# Designing a minibinder against a bacterial acyl-CoA thioesterase

The target is a bacterial acyl-CoA thioesterase, an enzyme that hydrolyses the bond between an acyl group and coenzyme A. The site consists of a β-strand, the start of the loop that follows it, and a nearby helical patch.

Target sequence: MNQTRSEDPLRSYPVVIDLPVQWGDMDAFGHINNTVYFRYFESARIAYLRAIGFEGGGGEKGEERGPILASTHCRFRKPLVFPDTVRVGARTTEVGEDRFVMEYRIVSEKLGGVVADGGGTVVSFDYREKRKARLPDAVRGRIEAIGVGSG

Starting binder, 83 residues: GKSVNFYIDIFQNGLGQWEVVLTGIVKDSDSGEPPKRVYLYHAIGFDKDDLSKLTDLAKEVAKYYAEKIGAEYKSLEVTVHNN

The two are predicted to dock like this:
Amino acid sequence: MNQTRSEDPLRSYPVVIDLPVQWGDMDAFGHINNTVYFRYFESARIAYLRAIGFEGGGGEKGEERGPILASTHCRFRKPLVFPDTVRVGARTTEVGEDRFVMEYRIVSEKLGGVVADGGGTVVSFDYREKRKARLPDAVRGRIEAIGVGSG
Amino acid sequence: GKSVNFYIDIFQNGLGQWEVVLTGIVKDSDSGEPPKRVYLYHAIGFDKDDLSKLTDLAKEVAKYYAEKIGAEYKSLEVTVHNN
């Protein structure tokens, strides 16, 4: 069809999801409300967490450590308007002892380009002890295997 | 030509999280249209220690935006809201 892989703004994102832009998410000014972009990031983050097996924090499964979002941010480049489909990428750019830094990117199919960039810090949290905890070795290994982007 | 006045609003939301919001008011003297409000950056953090870093990122976004649209960077006002 079109374009080389090197022109895809999401080529370096190991997890990419497609989401419909919904009419009901538009505000009174005819654009998608800014808070919705964070929900798009959340969906991509959840898909990423599933891919690396870091969904936990349930006591019954033996692993008390799971993710907790310490911060999130979005740079809005272009407004989104229904109808549209967005592609949302999620990747890790930095891995620490008890946390990893994520980046997200939203591409509009209608506009043909990047409409937002964002990120956030995910902290490994022990839900039994109620405190930050070292990132499980298996999770760290899967983050490294899926690829850590340059940021 | 174009010019932008930037505003950073800093506040704590009802969940105790700190928020940093960057908006701009864009004027284009050549167009005759009313000024346009743009929402450029929004950060949410749980710890006051992150606030300075998040605010610095907002300032960087403002500089980049003005350059990107070829606009005069007229001002940046930072407001910390009580509540």

All the structures here are predictions, and every change in binding is computed from them rather than measured.

In the starting model, the binder's third strand and the loop after it run alongside the target strand. Backbone hydrogen bonds join binder Leu40, His42, Ile44 and Phe46 to target Phe76, Cys74, Thr72 and Ala70, respectively. The binder's first helix also reaches the site, with Val61 against target Arg75 and Lys68 near target Arg77. Each candidate is made from, and compared with, the best design so far, called the baseline.

## The paired strands

The first candidate, F46M, leaves predicted binding about the same. Binder Phe46 sits in the loop just beyond the third strand, where it rests against target Ala70 and shares a backbone hydrogen bond with it. Methionine does both jobs too, which suggests that an aromatic ring is not required here. The starting design remains the baseline.

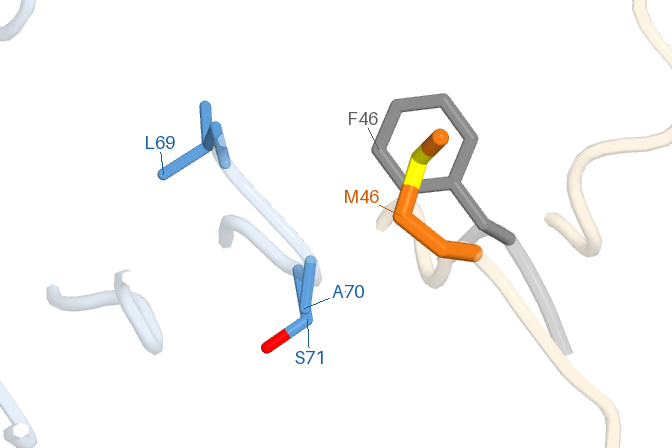
F46M is shown with the old side chain in gray, the new one in orange, and target Leu69, Ala70 and Ser71 in blue. Here and below, any dashes link polar atoms that lie close in one sampled model; the description keeps to bonds found in a majority of the models.

With H42W+I44L, predicted binding is weaker. In the baseline, binder His42 lies against target Phe38 and Phe76, binder Ile44 lies against target Thr72, and both take part in the backbone pairing. The edited binder cannot be placed reliably on the target, so its contacts are unknown. A bulky tryptophan may crowd the site, and leucine favors strands less than β-branched isoleucine does, but the effects cannot be separated. Neither edit is kept.

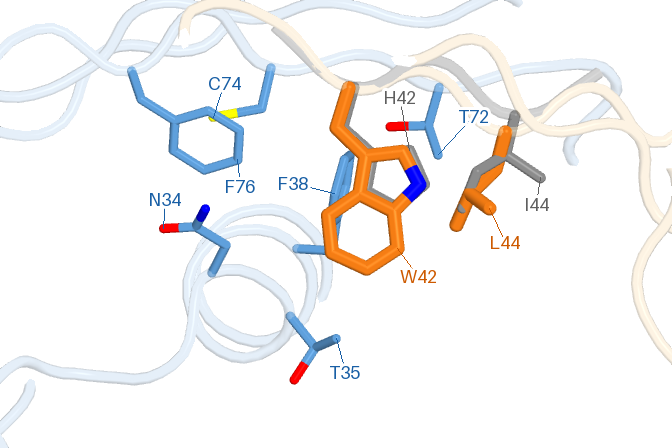
H42W+I44L is shown with target Asn34, Thr35, Phe38, Thr72, Cys74 and Phe76.

G45F is predicted to be helpful and gives a new baseline. With no side chain, Gly45 in the binder's third strand only grazes target Ala70 and Ser71, whereas phenylalanine settles against Ser71. Serine is small and plausibly leaves room for a ring to cover it. Replacing a flexible glycine may also steady the strand.

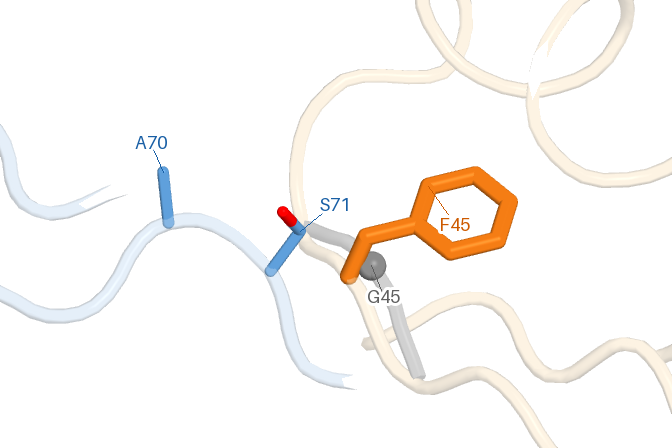
G45F appears beside target Ala70 and Ser71.

## Around target His73 and Arg75

Predicted binding becomes much stronger with L54F, which is carried forward. Leu54, in the binder's first helix, scarcely reaches target Ser71 and His73, while phenylalanine packs against both. Binder Tyr41 also gains packing against target Cys74 and Arg75. The likely explanation is that the larger, flat side chain closes a gap between the helix and the target strand, giving the histidine a broad surface to lie against.

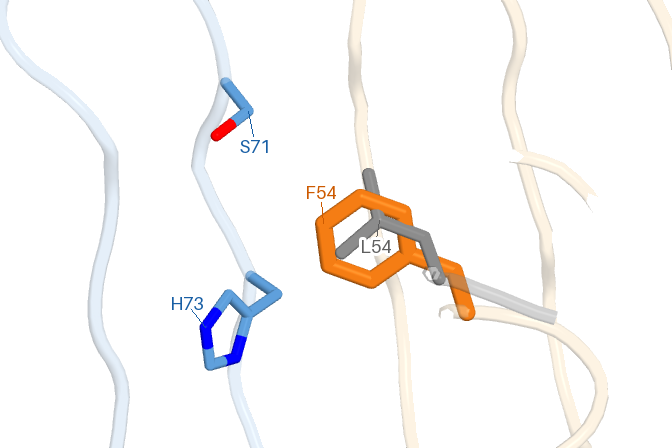
L54F is drawn with target Ser71 and His73.

Y64E also strengthens predicted binding and joins the baseline. Farther along the same helix, binder Tyr64 makes only glancing contact with target Arg75. The glutamate that replaces it forms a salt bridge with that arginine. Its negative carboxylate appears to suit the positive guanidinium group better than a ring at the edge of its reach.

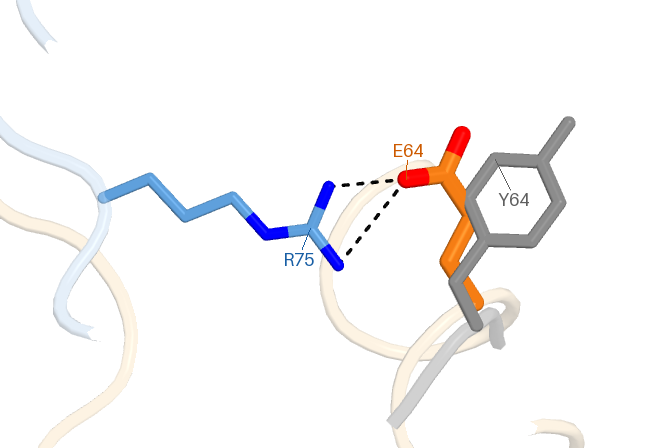
Y64E is shown next to target Arg75.

Y41R is predicted to be very harmful, so the tyrosine stays. From the binder's third strand, Tyr41 spreads across target His73, Cys74 and Arg75. Arginine still touches His73 and even hydrogen bonds to it, but gives up the rest. Binder Ala43 also loses its contact with target His73, and binder Lys68 ends up close to the similarly charged target Arg77. Lost packing and extra positive charge near the target's arginines probably outweigh the new hydrogen bond.

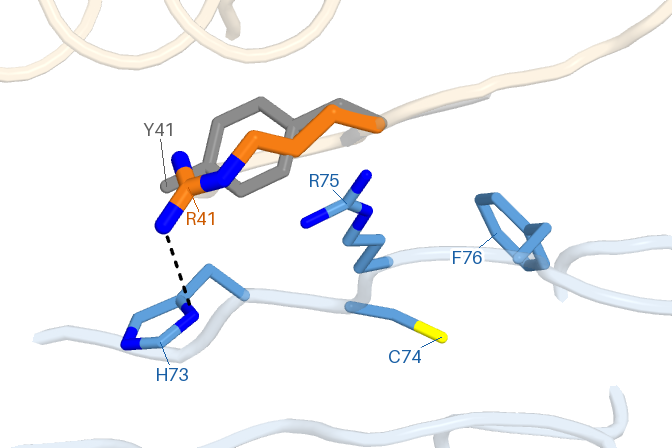
Y41R is drawn alongside target His73, Cys74, Arg75 and Phe76.

## The binder's framework and the central strand contacts

G14P makes no appreciable difference to predicted binding and is not adopted. This position lies in a binder loop, where neither glycine nor proline keeps up a contact with the target. Proline restricts the backbone far more than glycine does, but the modelled interface seems indifferent to that here.

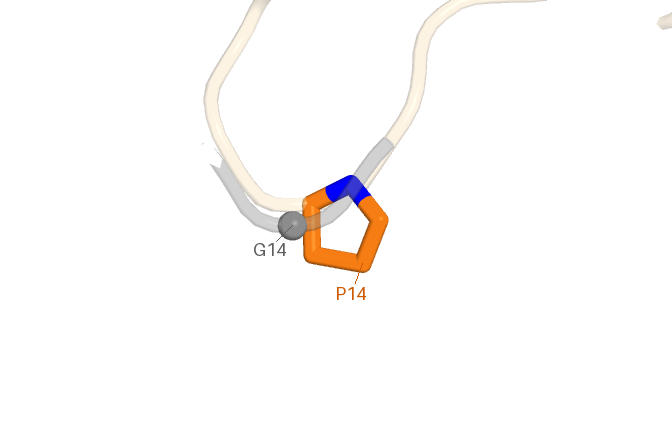
G14P is shown with no target residue near enough to draw.

Y65L is predicted to be harmless, with no gain to carry forward. Although it directly follows Glu64 in the binder's helix, position 65 has no lasting contact with the target as either tyrosine or leucine. Successive helix residues point about 100 degrees apart, so sequence neighbors can have very different roles.

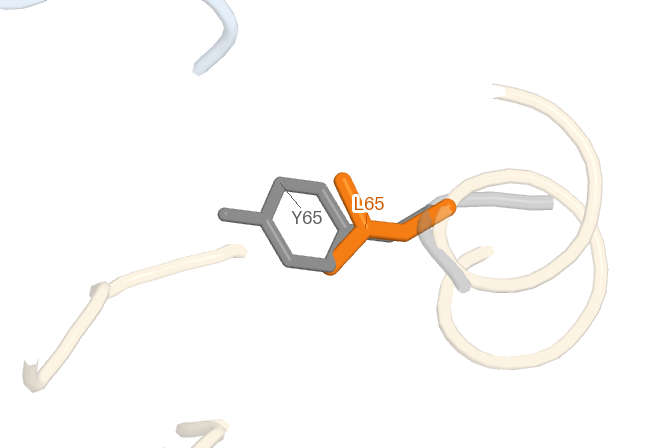
Y65L appears without target residues, as none is close enough to include.

H42Y weakens predicted binding, and the baseline keeps histidine. Tyrosine preserves both the packing against target Phe38 and Phe76 and the backbone hydrogen bond to target Cys74, so the contacts at this position do not explain the result. The visible loss is nearby, where binder Tyr39 comes away from target Asn34. Perhaps the larger ring fits only by shifting its neighbors.

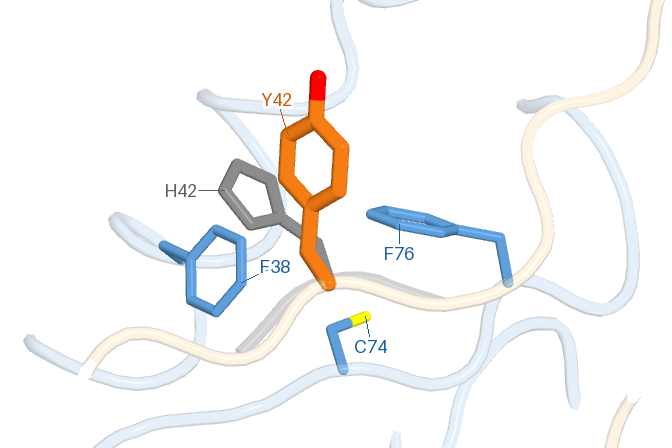
H42Y is shown among target Phe38, Cys74 and Phe76.

For A43M+E64L, predicted binding is much weaker, and the pair is dropped. In the baseline, Ala43 on the binder's strand sits against target His73, and Glu64 on its helix pairs with target Arg75. The candidate yields no trustworthy bound structure to compare. Leucine cannot form a salt bridge, and methionine may be too long for the space alanine occupies, but either or both could be responsible.

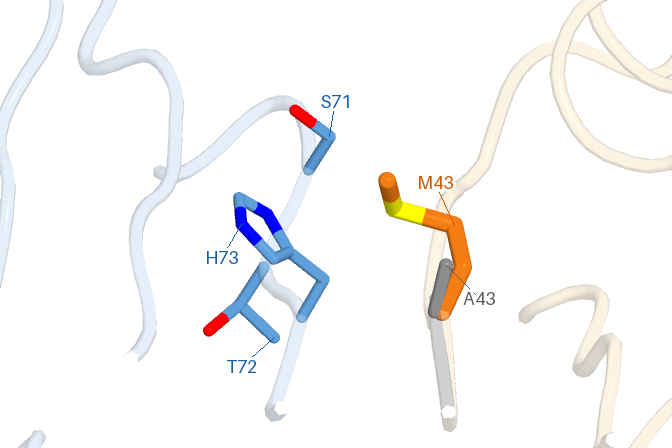
A43M is drawn with target Ser71, Thr72 and His73.

V4I+T23I leaves predicted binding essentially unchanged, and the baseline stands. These positions belong to the binder's first and second strands, and neither engages the target consistently before or after the edits. Valine, threonine and isoleucine are all β-branched, so the binder's sheet presumably accommodates the swaps easily.

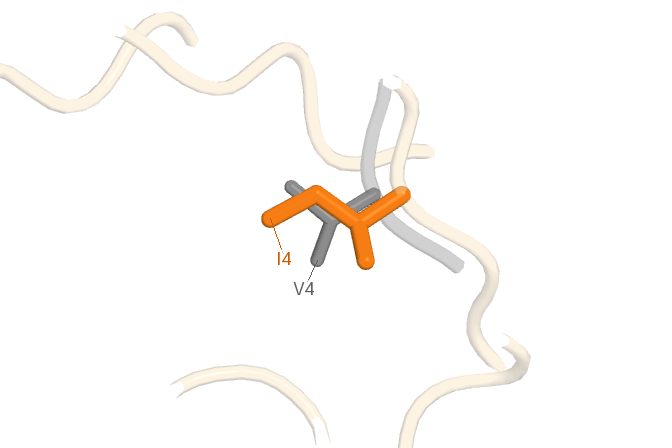
V4I is shown with no target residue within drawing range.

## Side chains along the target strand, from Ser71 to Arg77

F45W is predicted to be harmful and is set aside. Tryptophan lies against target Ser71 just as binder Phe45 does, but binder Phe54 loses its packing with target His73, and binder Lys68 comes close to the positive target Arg77. Taken with G45F, this suggests a space of limited size: phenylalanine fills what glycine leaves empty, while a double ring disturbs the surrounding contacts.

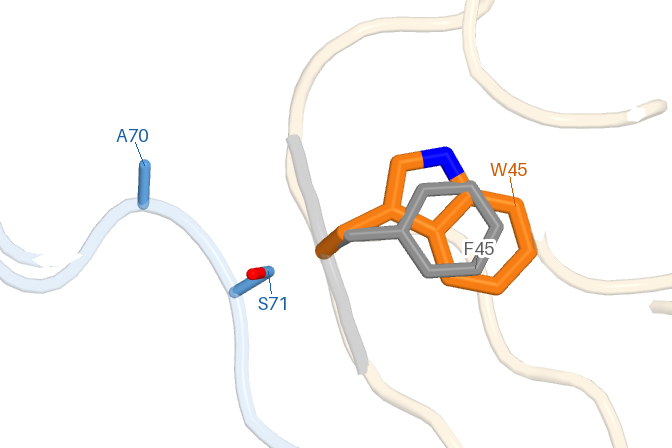
F45W appears next to target Ala70 and Ser71.

With L57E+K68E, predicted binding is stronger, and both helix edits enter the baseline. Binder Leu57 has no regular target contact, and Glu57 only brushes target His73. At binder position 68, a lysine that skims target Arg77 gives way to a glutamate that forms a salt bridge with target Arg75. Reversing the charge beside these arginines is the more obvious explanation, though neither edit is tested alone.

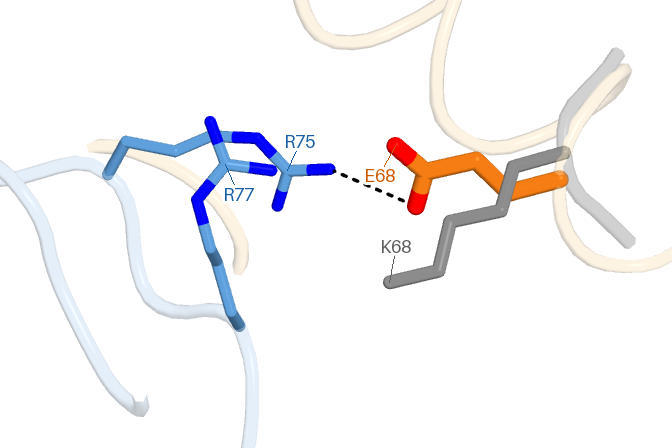
K68E is shown with target Arg75 and Arg77.

H42L+E68W makes predicted binding much weaker and is not retained. Leucine at binder position 42 maintains the contacts with target Phe38 and Phe76, along with the backbone bond to Cys74. Tryptophan at binder position 68 gives up the salt bridge to target Arg75 and finds no stable contact in exchange. That loss is a plausible contributor, but H42Y shows that replacing the histidine can be costly even when its contacts survive.

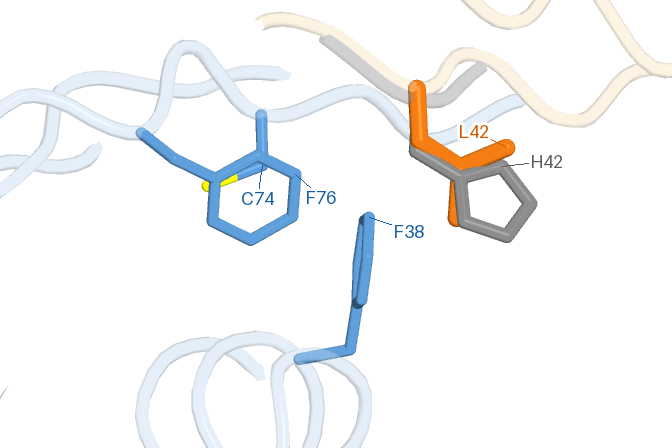
H42L is drawn with target Phe38, Cys74 and Phe76.

## The strand pair and its flanks

Y39H is predicted to be roughly neutral, so the baseline keeps tyrosine. Early in the binder's third strand, Tyr39 leans on target Asn34 and Phe76, both of which the smaller histidine only just reaches. Close packing at this end of the interface is apparently dispensable, at least while a ring remains. This also casts doubt on the lost Asn34 contact as the whole explanation for H42Y.

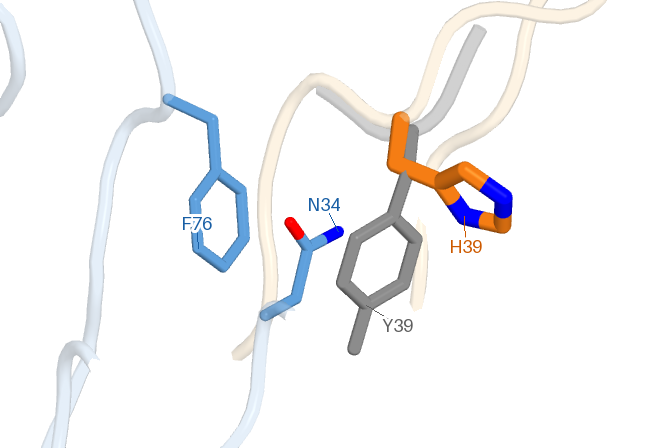
Y39H is shown near target Asn34 and Phe76.

Predicted binding falls with H42S+F45A, and both edits are discarded. Binder Ser42 still touches target Phe38 and Phe76 and pairs with Cys74. Binder Ala45, however, trades phenylalanine's packing on target Ser71 for marginal contact with Ala70 and Ser71, much like the original glycine. Binder Tyr39 and Tyr41 also lose touch with target Asn34 and Cys74, respectively. Shrinking both side chains probably loosens the fit along the strand, although each edit's share is unknown.

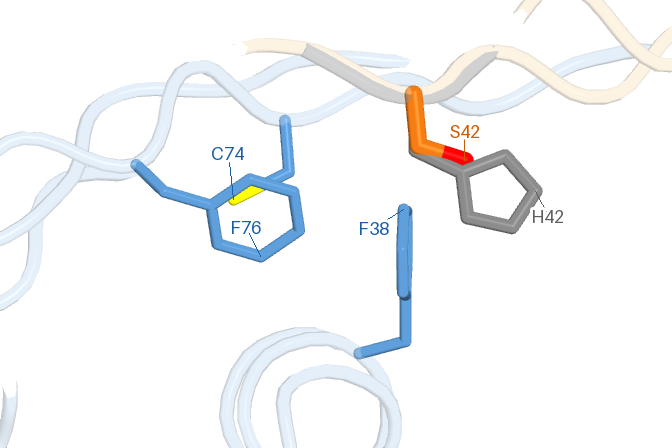
H42S appears with target Phe38, Cys74 and Phe76.

Y39N+A43T is predicted to be strongly harmful and goes no further. Binder Asn39 keeps the contact with target Asn34 but not with Phe76. Binder Thr43 rests on target His73, as alanine does, and adds a hydrogen bond to the backbone of target Thr72. Meanwhile, binder Tyr41 loses its packing on target Cys74, and binder Phe54 its packing on His73. The branched threonine may be pushing its neighbors out of place, though losing the ring at position 39 could matter too.

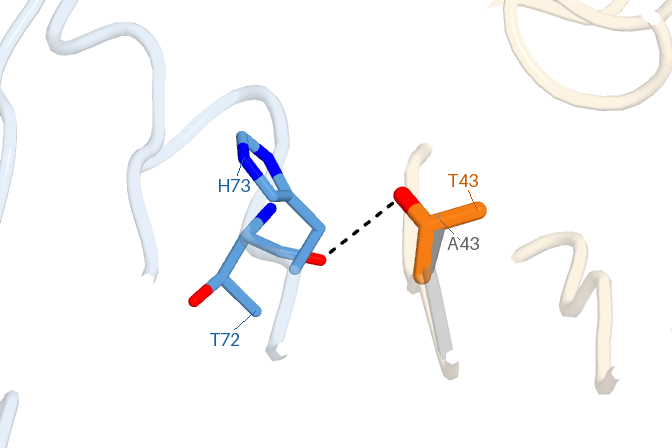
A43T is drawn beside target Thr72 and His73.

F46L leaves predicted binding about where it is, and the baseline is unchanged. Leucine in this binder loop keeps both the backbone hydrogen bond and the packing with target Ala70. Since methionine behaves the same way, the position seems to accept several hydrophobic shapes as long as the main chain stays paired.

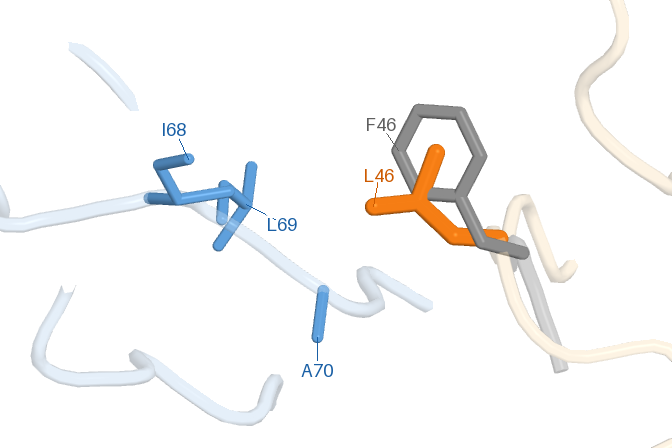
F46L is shown with target Ile68, Leu69 and Ala70.

## The interface as a whole

The best design in the series carries G45F+L54F+L57E+Y64E+K68E. Its predicted binding is much stronger than that of the starting binder, and its interface is modelled with confidence.

Final sequence: GKSVNFYIDIFQNGLGQWEVVLTGIVKDSDSGEPPKRVYLYHAIFFDKDDLSKFTDEAKEVAKEYAEEIGAEYKSLEVTVHNN

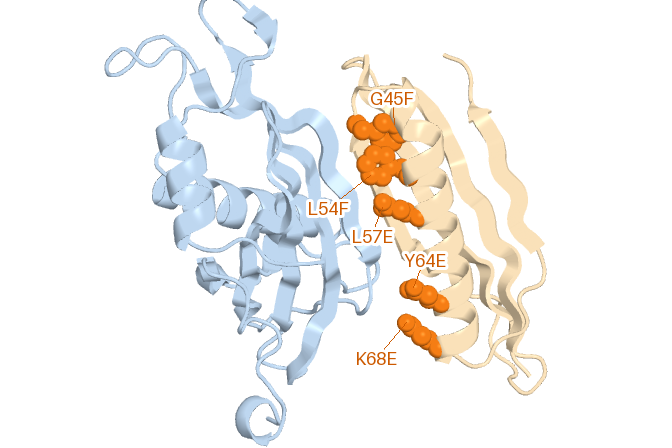
The whole final complex is shown with the target in pale blue, the binder in pale orange, and the side chains that differ from the start as orange spheres.

The predictions favor a binder that pairs with the target strand through the backbone of positions 40, 42, 44 and 46, then covers it with well-fitted side chains. On the binder, that means phenylalanine at 54 over target Ser71 and His73, phenylalanine at 45 against Ser71, and tyrosine at 41 across His73 to Arg75. Histidine is the preferred residue among those tried at 42, beside target Phe38 and Phe76. Alanine at 43 and isoleucine at 44 look worth keeping, though that evidence comes only from paired edits. Binder position 46 tolerates methionine or leucine, and 39 tolerates histidine.

Near target Arg75 and Arg77, the predictions favor negative charge on the binder's helix, at positions 64 and 68. Glu64 forms a salt bridge to Arg75 when first introduced, while Glu68 holds that role in the final model.

The changes to avoid, by these predictions, are adding positive charge near those arginines, swapping the glutamates for hydrophobic residues, and enlarging the rings at binder positions 42 and 45. An extra hydrogen bond also looks like a poor trade when it comes with lost packing around target His73.